# Substitutions in a nanobody designed against a TIGR02293 family antitoxin

The target, the antitoxin component of a toxin-antitoxin system: MTTVSPAKIAAVMALTPLPRSFAELDDRVRGGLPKSALRASVEHVARTTEERRNLLFRIIPEATFKRRRDLLNPDESEKAERLARVFATAEYVWDSEADAREFLNIPHPLLDGRTPLDVSMTELGARRVEELLWKLFYGIPA

The starting binder, a 113-residue nanobody: DVQLQASGGGSVQAGGSLRLSCVASQNISGIGLLGWYRQVPGSQRERVALILFDYPEYAGSVEGRFTISRDNAKNSIYLQMNNLKPEDSAVYYCRAKIGRSYWGQGTQVTVSS

Computed backbone of the complex, before any changes:
Amino acid sequence: MTTVSPAKIAAVMALTPLPRSFAELDDRVRGGLPKSALRASVEHVARTTEERRNLLFRIIPEATFKRRRDLLNPDESEKAERLARVFATAEYVWDSEADAREFLNIPHPLLDGRTPLDVSMTELGARRVEELLWKLFYGIPA
Amino acid sequence: DVQLQASGGGSVQAGGSLRLSCVASQNISGIGLLGWYRQVPGSQRERVALILFDYPEYAGSVEGRFTISRDNAKNSIYLQMNNLKPEDSAVYYCRAKIGRSYWGQGTQVTVSS
């Protein structure tokens, strides 16, 4: 009940068809997600076209991304899924795409003055941001 | 269900001040998200000021002019609005999130030039 469904994560990445389980989503990530999955995820998170481009190439170097024909490699696919999961969680908790985007892009004292987006660039950081979001959802003091 | 009652709106000339109040029907002292949003006809509600885990956050357009606060003993949230501008005219809604969000009924703020 308190977890974001694999379908919501996949929707952020514009994946079709939507996975029915985390096992199915994991299989797709391990097999390589389409380049469009990362683009779609970044488009949700970034506030401007320039921020979108900068975020995209922060996740995958520009030259590497251009060399990909259709699919990301597994490590790149995990980074795309992680970003999508953080956004899907923020969108669910805030019940608003605009509020979720703003939350992810504003520095927060509980994250040592870093933005949730910046903190989410590592797996442990993403877990910290998700925990903060669920505390916010359930009304639990930080 | 939490009930939120917003008040304190009114008409004021540019440069003036208003203080909005929002009274909750139950204890707010554990709530991680409290805030004020505003809406102009034809637009979506926009964030004005939040208290997020006891830390205030402000939209850039109001930072330095508006102050959000709460008084847990009175189950109340306040928005002090100073140096008001015509673009601040809107219906202001308070928000409290406990799983779902609960919204006040709104209070009109009108700033004339």

The site combined target helices, carrying Val93, Trp94, Asp99, Glu102, Phe103, Leu132 and Lys135 to Tyr138, with loops spanning Ile106 to Leu110 and Gly139 to Ala142. The starting binder laid hydrophobic side chains from CDR1 and CDR2 against this surface, while CDR3 and the framework supplied hydrogen bonds and salt bridges.

All structures and binding changes here were computed, and none was measured. Numbering is sequential along each chain and follows no antibody scheme. Each mutant was compared with its parent, the best design up to that point.

## Gly32→Asp

The predicted verdict on Gly32→Asp was strongly detrimental. In CDR1, the binder's glycine had only grazed target Leu136 and Gly139. The mutant could not be placed reliably on the target, so no new contacts could be read. A negative charge may have been unwelcome near the target's backbone carbonyls.

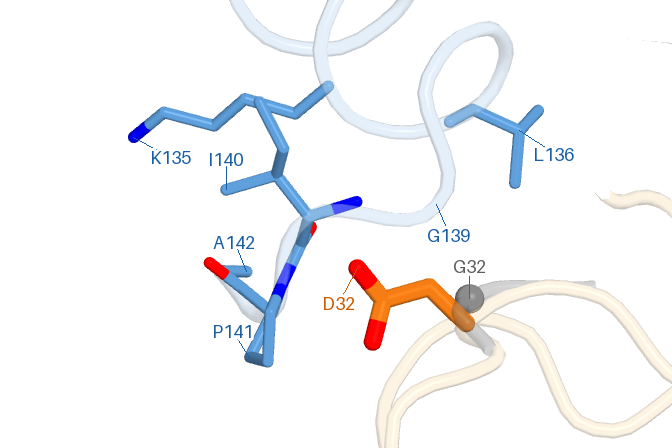
Gly32→Asp laid onto the parent's pose, with the old residue gray, the new one orange, and target Lys135, Leu136 and Gly139 to Ala142 blue. Dashes in these pictures mark polar contacts in a single prediction; the text goes by what most predictions agree on, which may be fewer bonds.

## Leu33→Pro

Given Leu33→Pro, the mutant was expected to fall far short of the parent in binding. This CDR1 leucine had rested against target Trp94 and Leu136, and with proline no trustworthy complex emerged. Proline has less reach and restricts the backbone, either of which could have disrupted the fit.

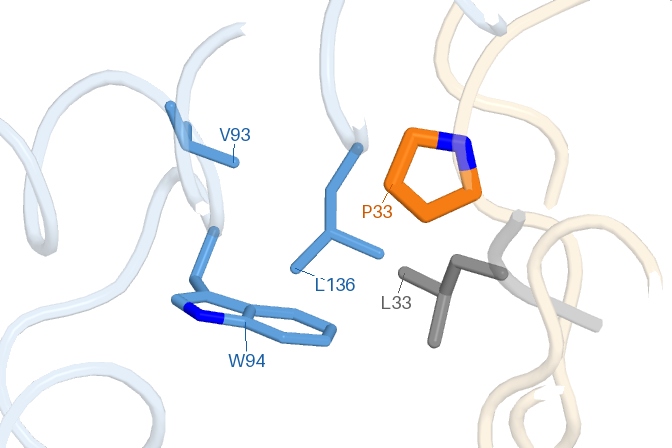
Leu33→Pro beside target Val93, Trp94 and Leu136.

## Leu52→Asp

The thing to know about Leu52→Asp is that it greatly weakened the modelled interaction. The CDR2 leucine had nestled among target Phe103, His108 and Leu136, whereas the mutant's placement was uncertain. Burying a carboxylate means stripping away its water, a cost this largely nonpolar patch probably could not repay.

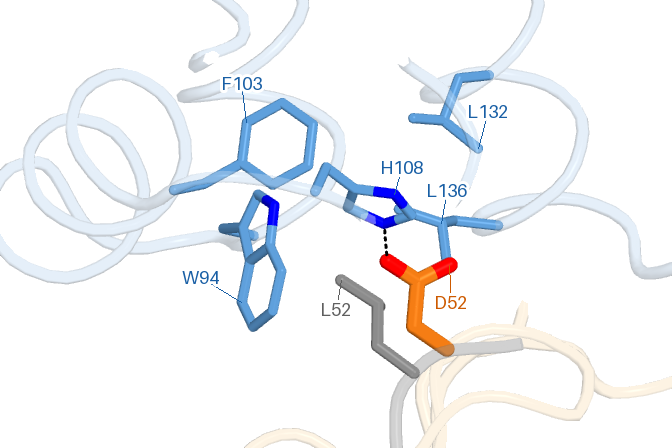
Leu52→Asp among target Trp94, Phe103, His108, Leu132 and Leu136.

## Lys97→Gln

The binder was altered by Lys97→Gln, and its predicted grip on the target tightened. In CDR3, lysine had lain against target Val93 and hydrogen-bonded to its backbone; glutamine leaned on target Phe137 instead. Packing was also lost between binder Leu33 and target Leu136, and between binder Arg47 and target Glu102.

These contacts did not readily explain the gain, although a neutral amide may be easier than a charge to accommodate beside hydrophobic residues. Gln97 was carried forward.

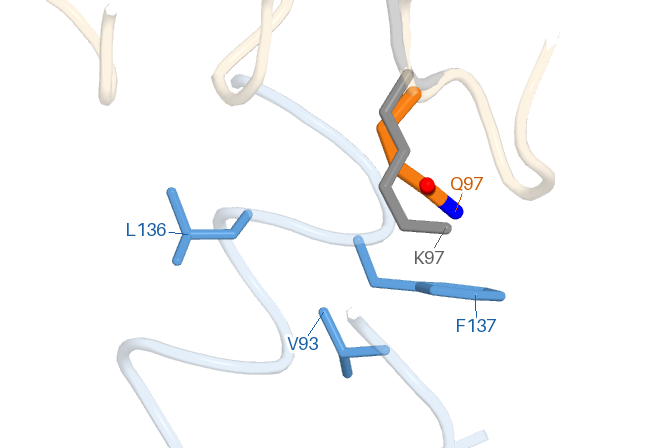
Lys97→Gln with target Val93, Leu136 and Phe137.

## Gly32→Asn

The complex with the Gly32→Asn mutant was computed to be tighter than the parent's. Where glycine had scarcely reached the target, asparagine hydrogen-bonded to the backbone of target Lys135 and Ile140 and sat against Leu136. Binder Leu33 regained target Leu136, binder Phe53 reached target Ala142, and binder Gln97 traded target Phe137 for a hydrogen bond to the Val93 backbone.

Asparagine is about the size of aspartate, but it is neutral and its side chain can donate hydrogen bonds, which probably explains their opposite outcomes. This mutant became the parent.

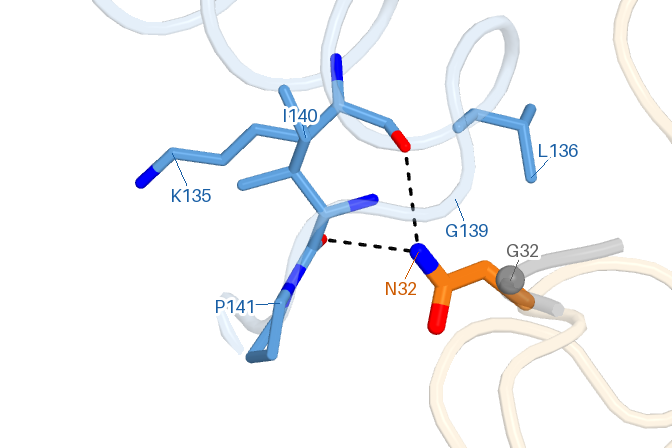
Gly32→Asn with target Lys135, Leu136 and Gly139 to Pro141.

## Ile98→Tyr

Predicted binding under Ile98→Tyr was essentially preserved. The CDR3 isoleucine had brushed target Phe137, while tyrosine settled against target Gly139. Extra contact at this apparently peripheral position brought no clear benefit, and Ile98 stayed.

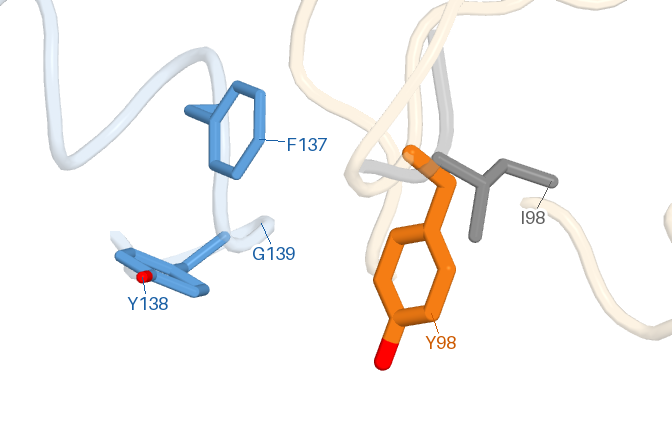
Ile98→Tyr near target Phe137, Tyr138 and Gly139.

## Leu33→Met

The computed verdict on Leu33→Met was that it made little difference. Methionine covered target Trp94 and Leu136 just as leucine had, suggesting that another hydrophobic side chain of similar size could do the job. The parent kept leucine.

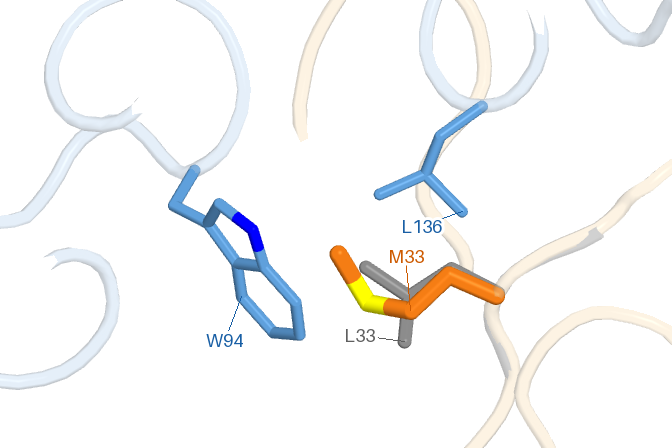
Leu33→Met beside target Trp94 and Leu136.

## Leu33→Glu

With Leu33→Glu, the mutant was expected to bind far less well than the parent. Leucine's packing against target Trp94 and Leu136 gave way to a complex with no dependable arrangement. Glutamate is about as long as the tolerated methionine, so charge was a likelier culprit than size.

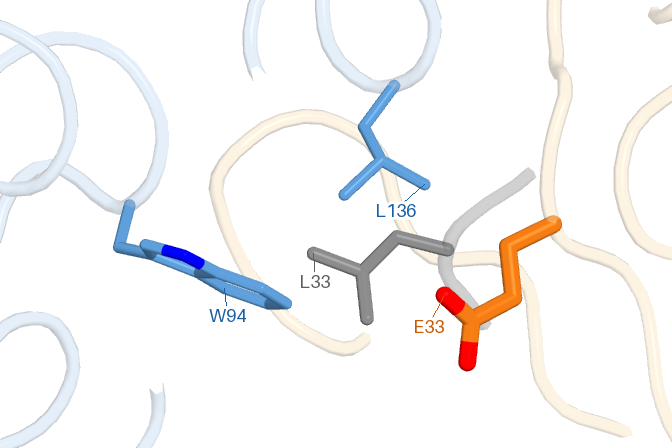
Leu33→Glu beside target Trp94 and Leu136.

## Gly99→Val

Gly99→Val sharply weakened the predicted interaction. This CDR3 position kept its backbone-to-backbone hydrogen bond with target Phe137, and valine added packing against that residue. Elsewhere, however, binder Tyr37 lost its hydrogen bond and packing with target Asp99, and binder Leu52 lost target Trp94. Valine branches right beside the backbone and may have strained the loop or shifted the binder.

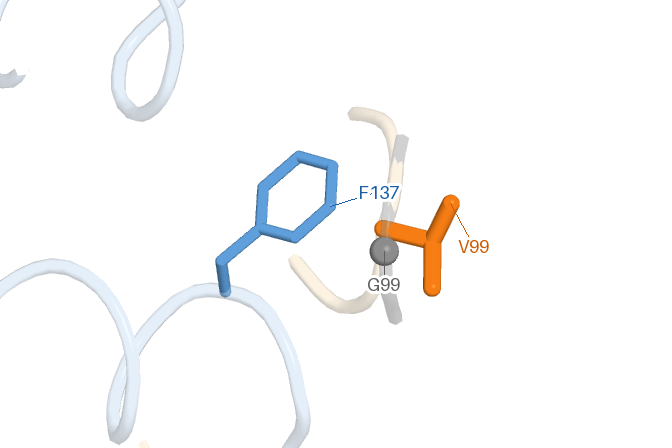
Binder Gly99→Val next to target Phe137.

## Tyr55→Phe

Altering the binder by Tyr55→Phe kept its modelled grip about as it was. The CDR2 tyrosine had lain against target Pro109 and Leu110, and phenylalanine met these along with His108. The hydroxyl therefore seemed dispensable, but with no clear gain the parent retained tyrosine.

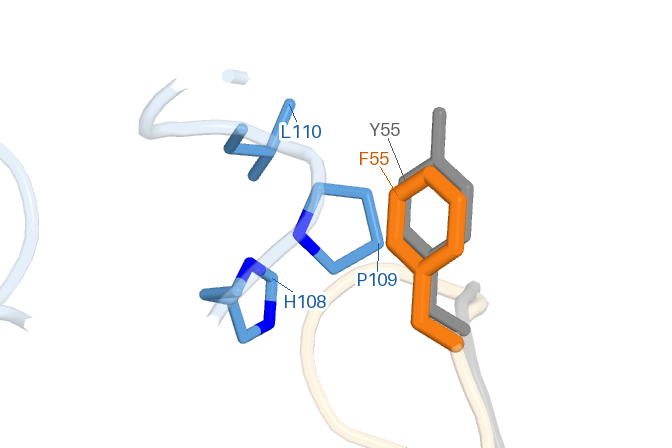
Tyr55→Phe with target His108, Pro109 and Leu110.

## Glu57→Gln

The Glu57→Gln mutant was predicted to form a tighter complex than the parent. In CDR2, glutamate had skimmed target Ile106 and His108; glutamine touched these and Pro107 just as lightly. Binder Tyr55 also gained packing against target His108.

Such modest changes left the reason uncertain. Removing a negative charge may have made it easier for CDR2 to lie against this target loop. Gln57 joined Asn32 and Gln97 in the parent.

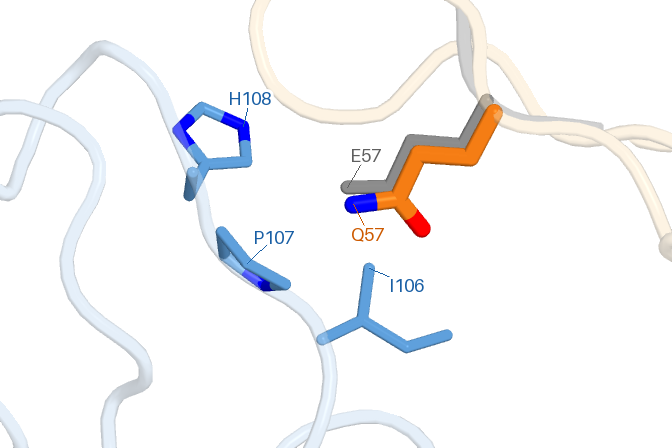
Glu57→Gln near target Ile106, Pro107 and His108.

## Ile98→Leu

Under Ile98→Leu, computed binding was about the same. Both isomers made only glancing contact with target Phe137, Tyr138 and Gly139. Together with the tyrosine mutant, this suggested that little depended on the side chain's exact shape, and the substitution was not kept.

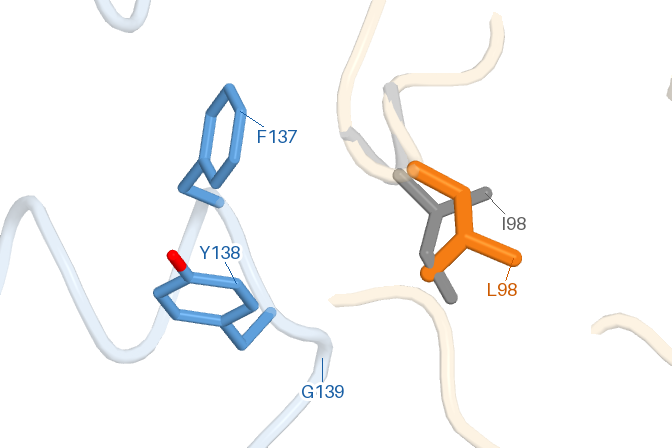
Ile98→Leu near target Phe137, Tyr138 and Gly139.

## Tyr55→Arg

For Tyr55→Arg, the predicted verdict was severely detrimental. Tyrosine had covered target His108, Pro109 and Leu110, but arginine held only Pro109, and the backbone of binder Leu52 lost its hydrogen bond to target His108. Since phenylalanine had been tolerated, this loop seemed to need a broad aromatic face that a flexible, charged side chain could not replace.

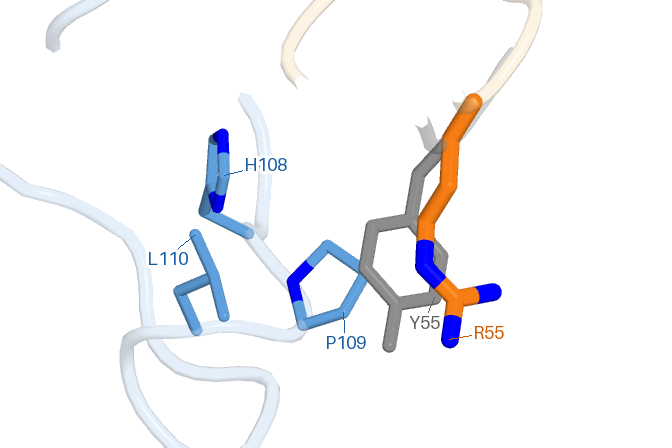
Tyr55→Arg with target His108, Pro109 and Leu110.

## Gly30→Asn

Given Gly30→Asn, the mutant was expected to roughly equal the parent in binding. This CDR1 position only grazed target Gly139 before and after, although binder Ile98 now rested on that residue. Unlike Asn32, the new amide found no hydrogen-bond partner on the target. Gly30 remained.

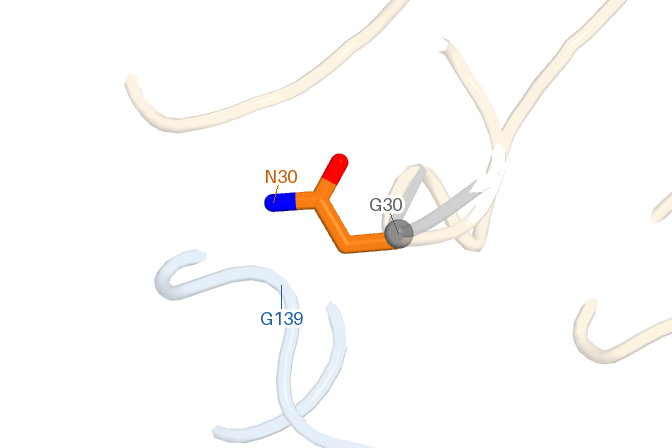
Gly30→Asn near target Gly139.

## Ser101→Thr

The thing to know about Ser101→Thr is that it left the modelled interaction essentially alone. Either residue at this CDR3 position just brushed target Trp94 and Asp95, so the added methyl group apparently had little to engage. Serine was retained.

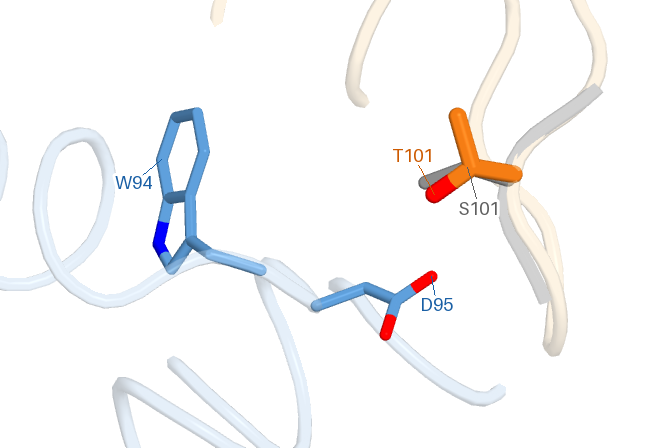
Ser101→Thr near target Trp94 and Asp95.

## Gly99→Asp

The binder was altered by Gly99→Asp, and its predicted grip stayed much the same. Like valine, aspartate kept the backbone hydrogen bond to target Phe137 and added packing there. Binder Gln97 gained contact with target Trp94 and binder Ile98 with target Gly139, while binder Tyr37 lost its hydrogen bond to the target's Asp99.

Glycine was evidently not essential, and losing the Tyr37 hydrogen bond seemed insufficient to explain the valine result. Valine's branching remained a plausible cause. The parent kept Gly99.

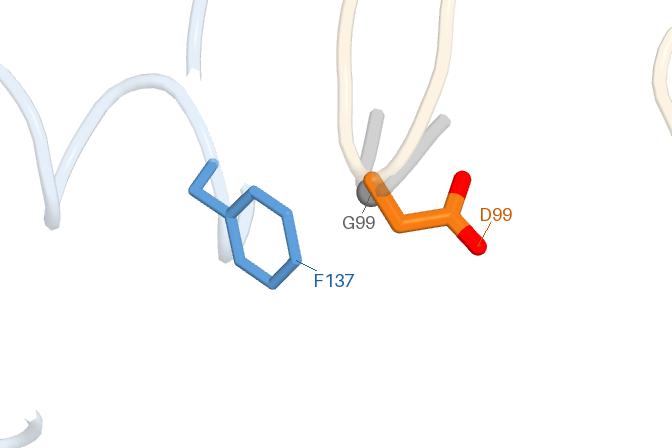
Binder Gly99→Asp next to target Phe137.

## Gln97→Gly

The complex with the Gln97→Gly mutant was computed to be less tight than the parent's. Glutamine had hydrogen-bonded to the backbone of target Val93, whereas glycine made no lasting contact. Binder Ile98 now lay against target Val93, Trp94 and Leu136, and binder Leu33 lost Leu136. Binder Arg95 and Gly99 also lost their hydrogen bonds to the backbone of target Trp94 and Phe137, respectively.

The pattern suggested that CDR3 had rearranged to fill the vacancy, and that a side chain at position 97 helped hold the loop in place. Gln97 stayed.

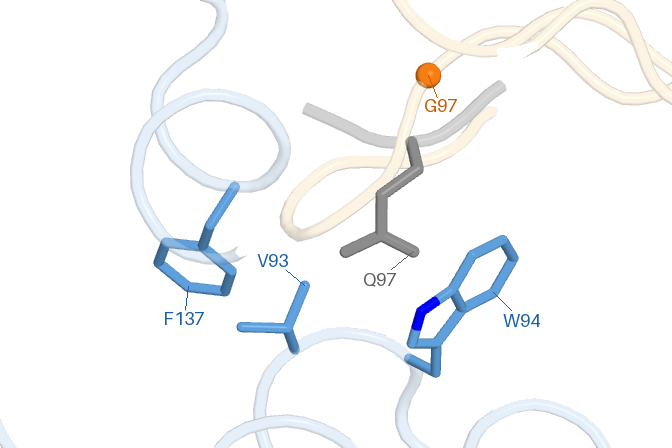
Gln97→Gly with target Val93, Trp94 and Phe137.

## The resulting design

The best design combined Gly32→Asn, Glu57→Gln and Lys97→Gln, and was predicted to bind far better than the starting nanobody, with a confidently modelled interface.

Its sequence: DVQLQASGGGSVQAGGSLRLSCVASQNISGINLLGWYRQVPGSQRERVALILFDYPQYAGSVEGRFTISRDNAKNSIYLQMNNLKPEDSAVYYCRAQIGRSYWGQGTQVTVSS

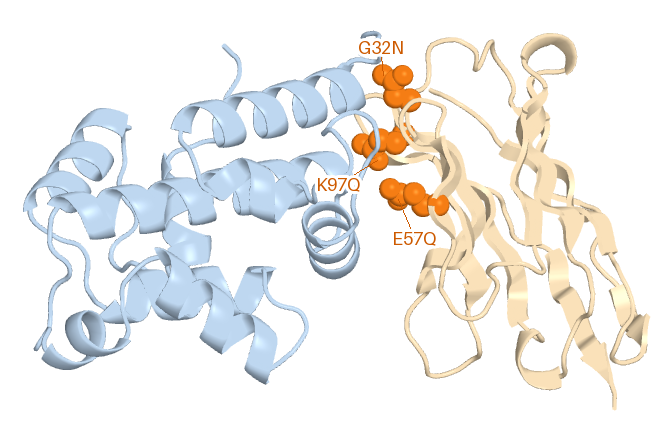
The whole final complex, with the target pale blue, the binder pale orange, and the binder's Asn32, Gln57 and Gln97 side chains as orange spheres.

## What this target wants from a binder

The predictions favored a hydrophobic center. Binder Leu33 and Leu52 covered the target patch around Trp94, Phe103 and Leu136, with methionine also acceptable at 33. Binder position 55 did best with an aromatic ring against target His108 to Leu110. Binder Leu50 and Phe53 added packing, but were never varied.

Around that center, the predictions favored neutral amides on the binder: Asn32 and Gln97 hydrogen-bonding to the target's backbone, and Gln57 beside the target's His108 loop. Binder Gly99 bonded through its backbone to target Phe137. Binder Tyr37 and Arg95 engaged target Asp99, and binder Arg47 paired with target Glu102, though no substitution tested these three residues. Binder positions 30, 98 and 101 were indifferent to the changes tried.

The predictions argued against acidic side chains at binder positions 32, 33 and 52, and against proline at 33, arginine at 55, glycine at 97 and valine at 99.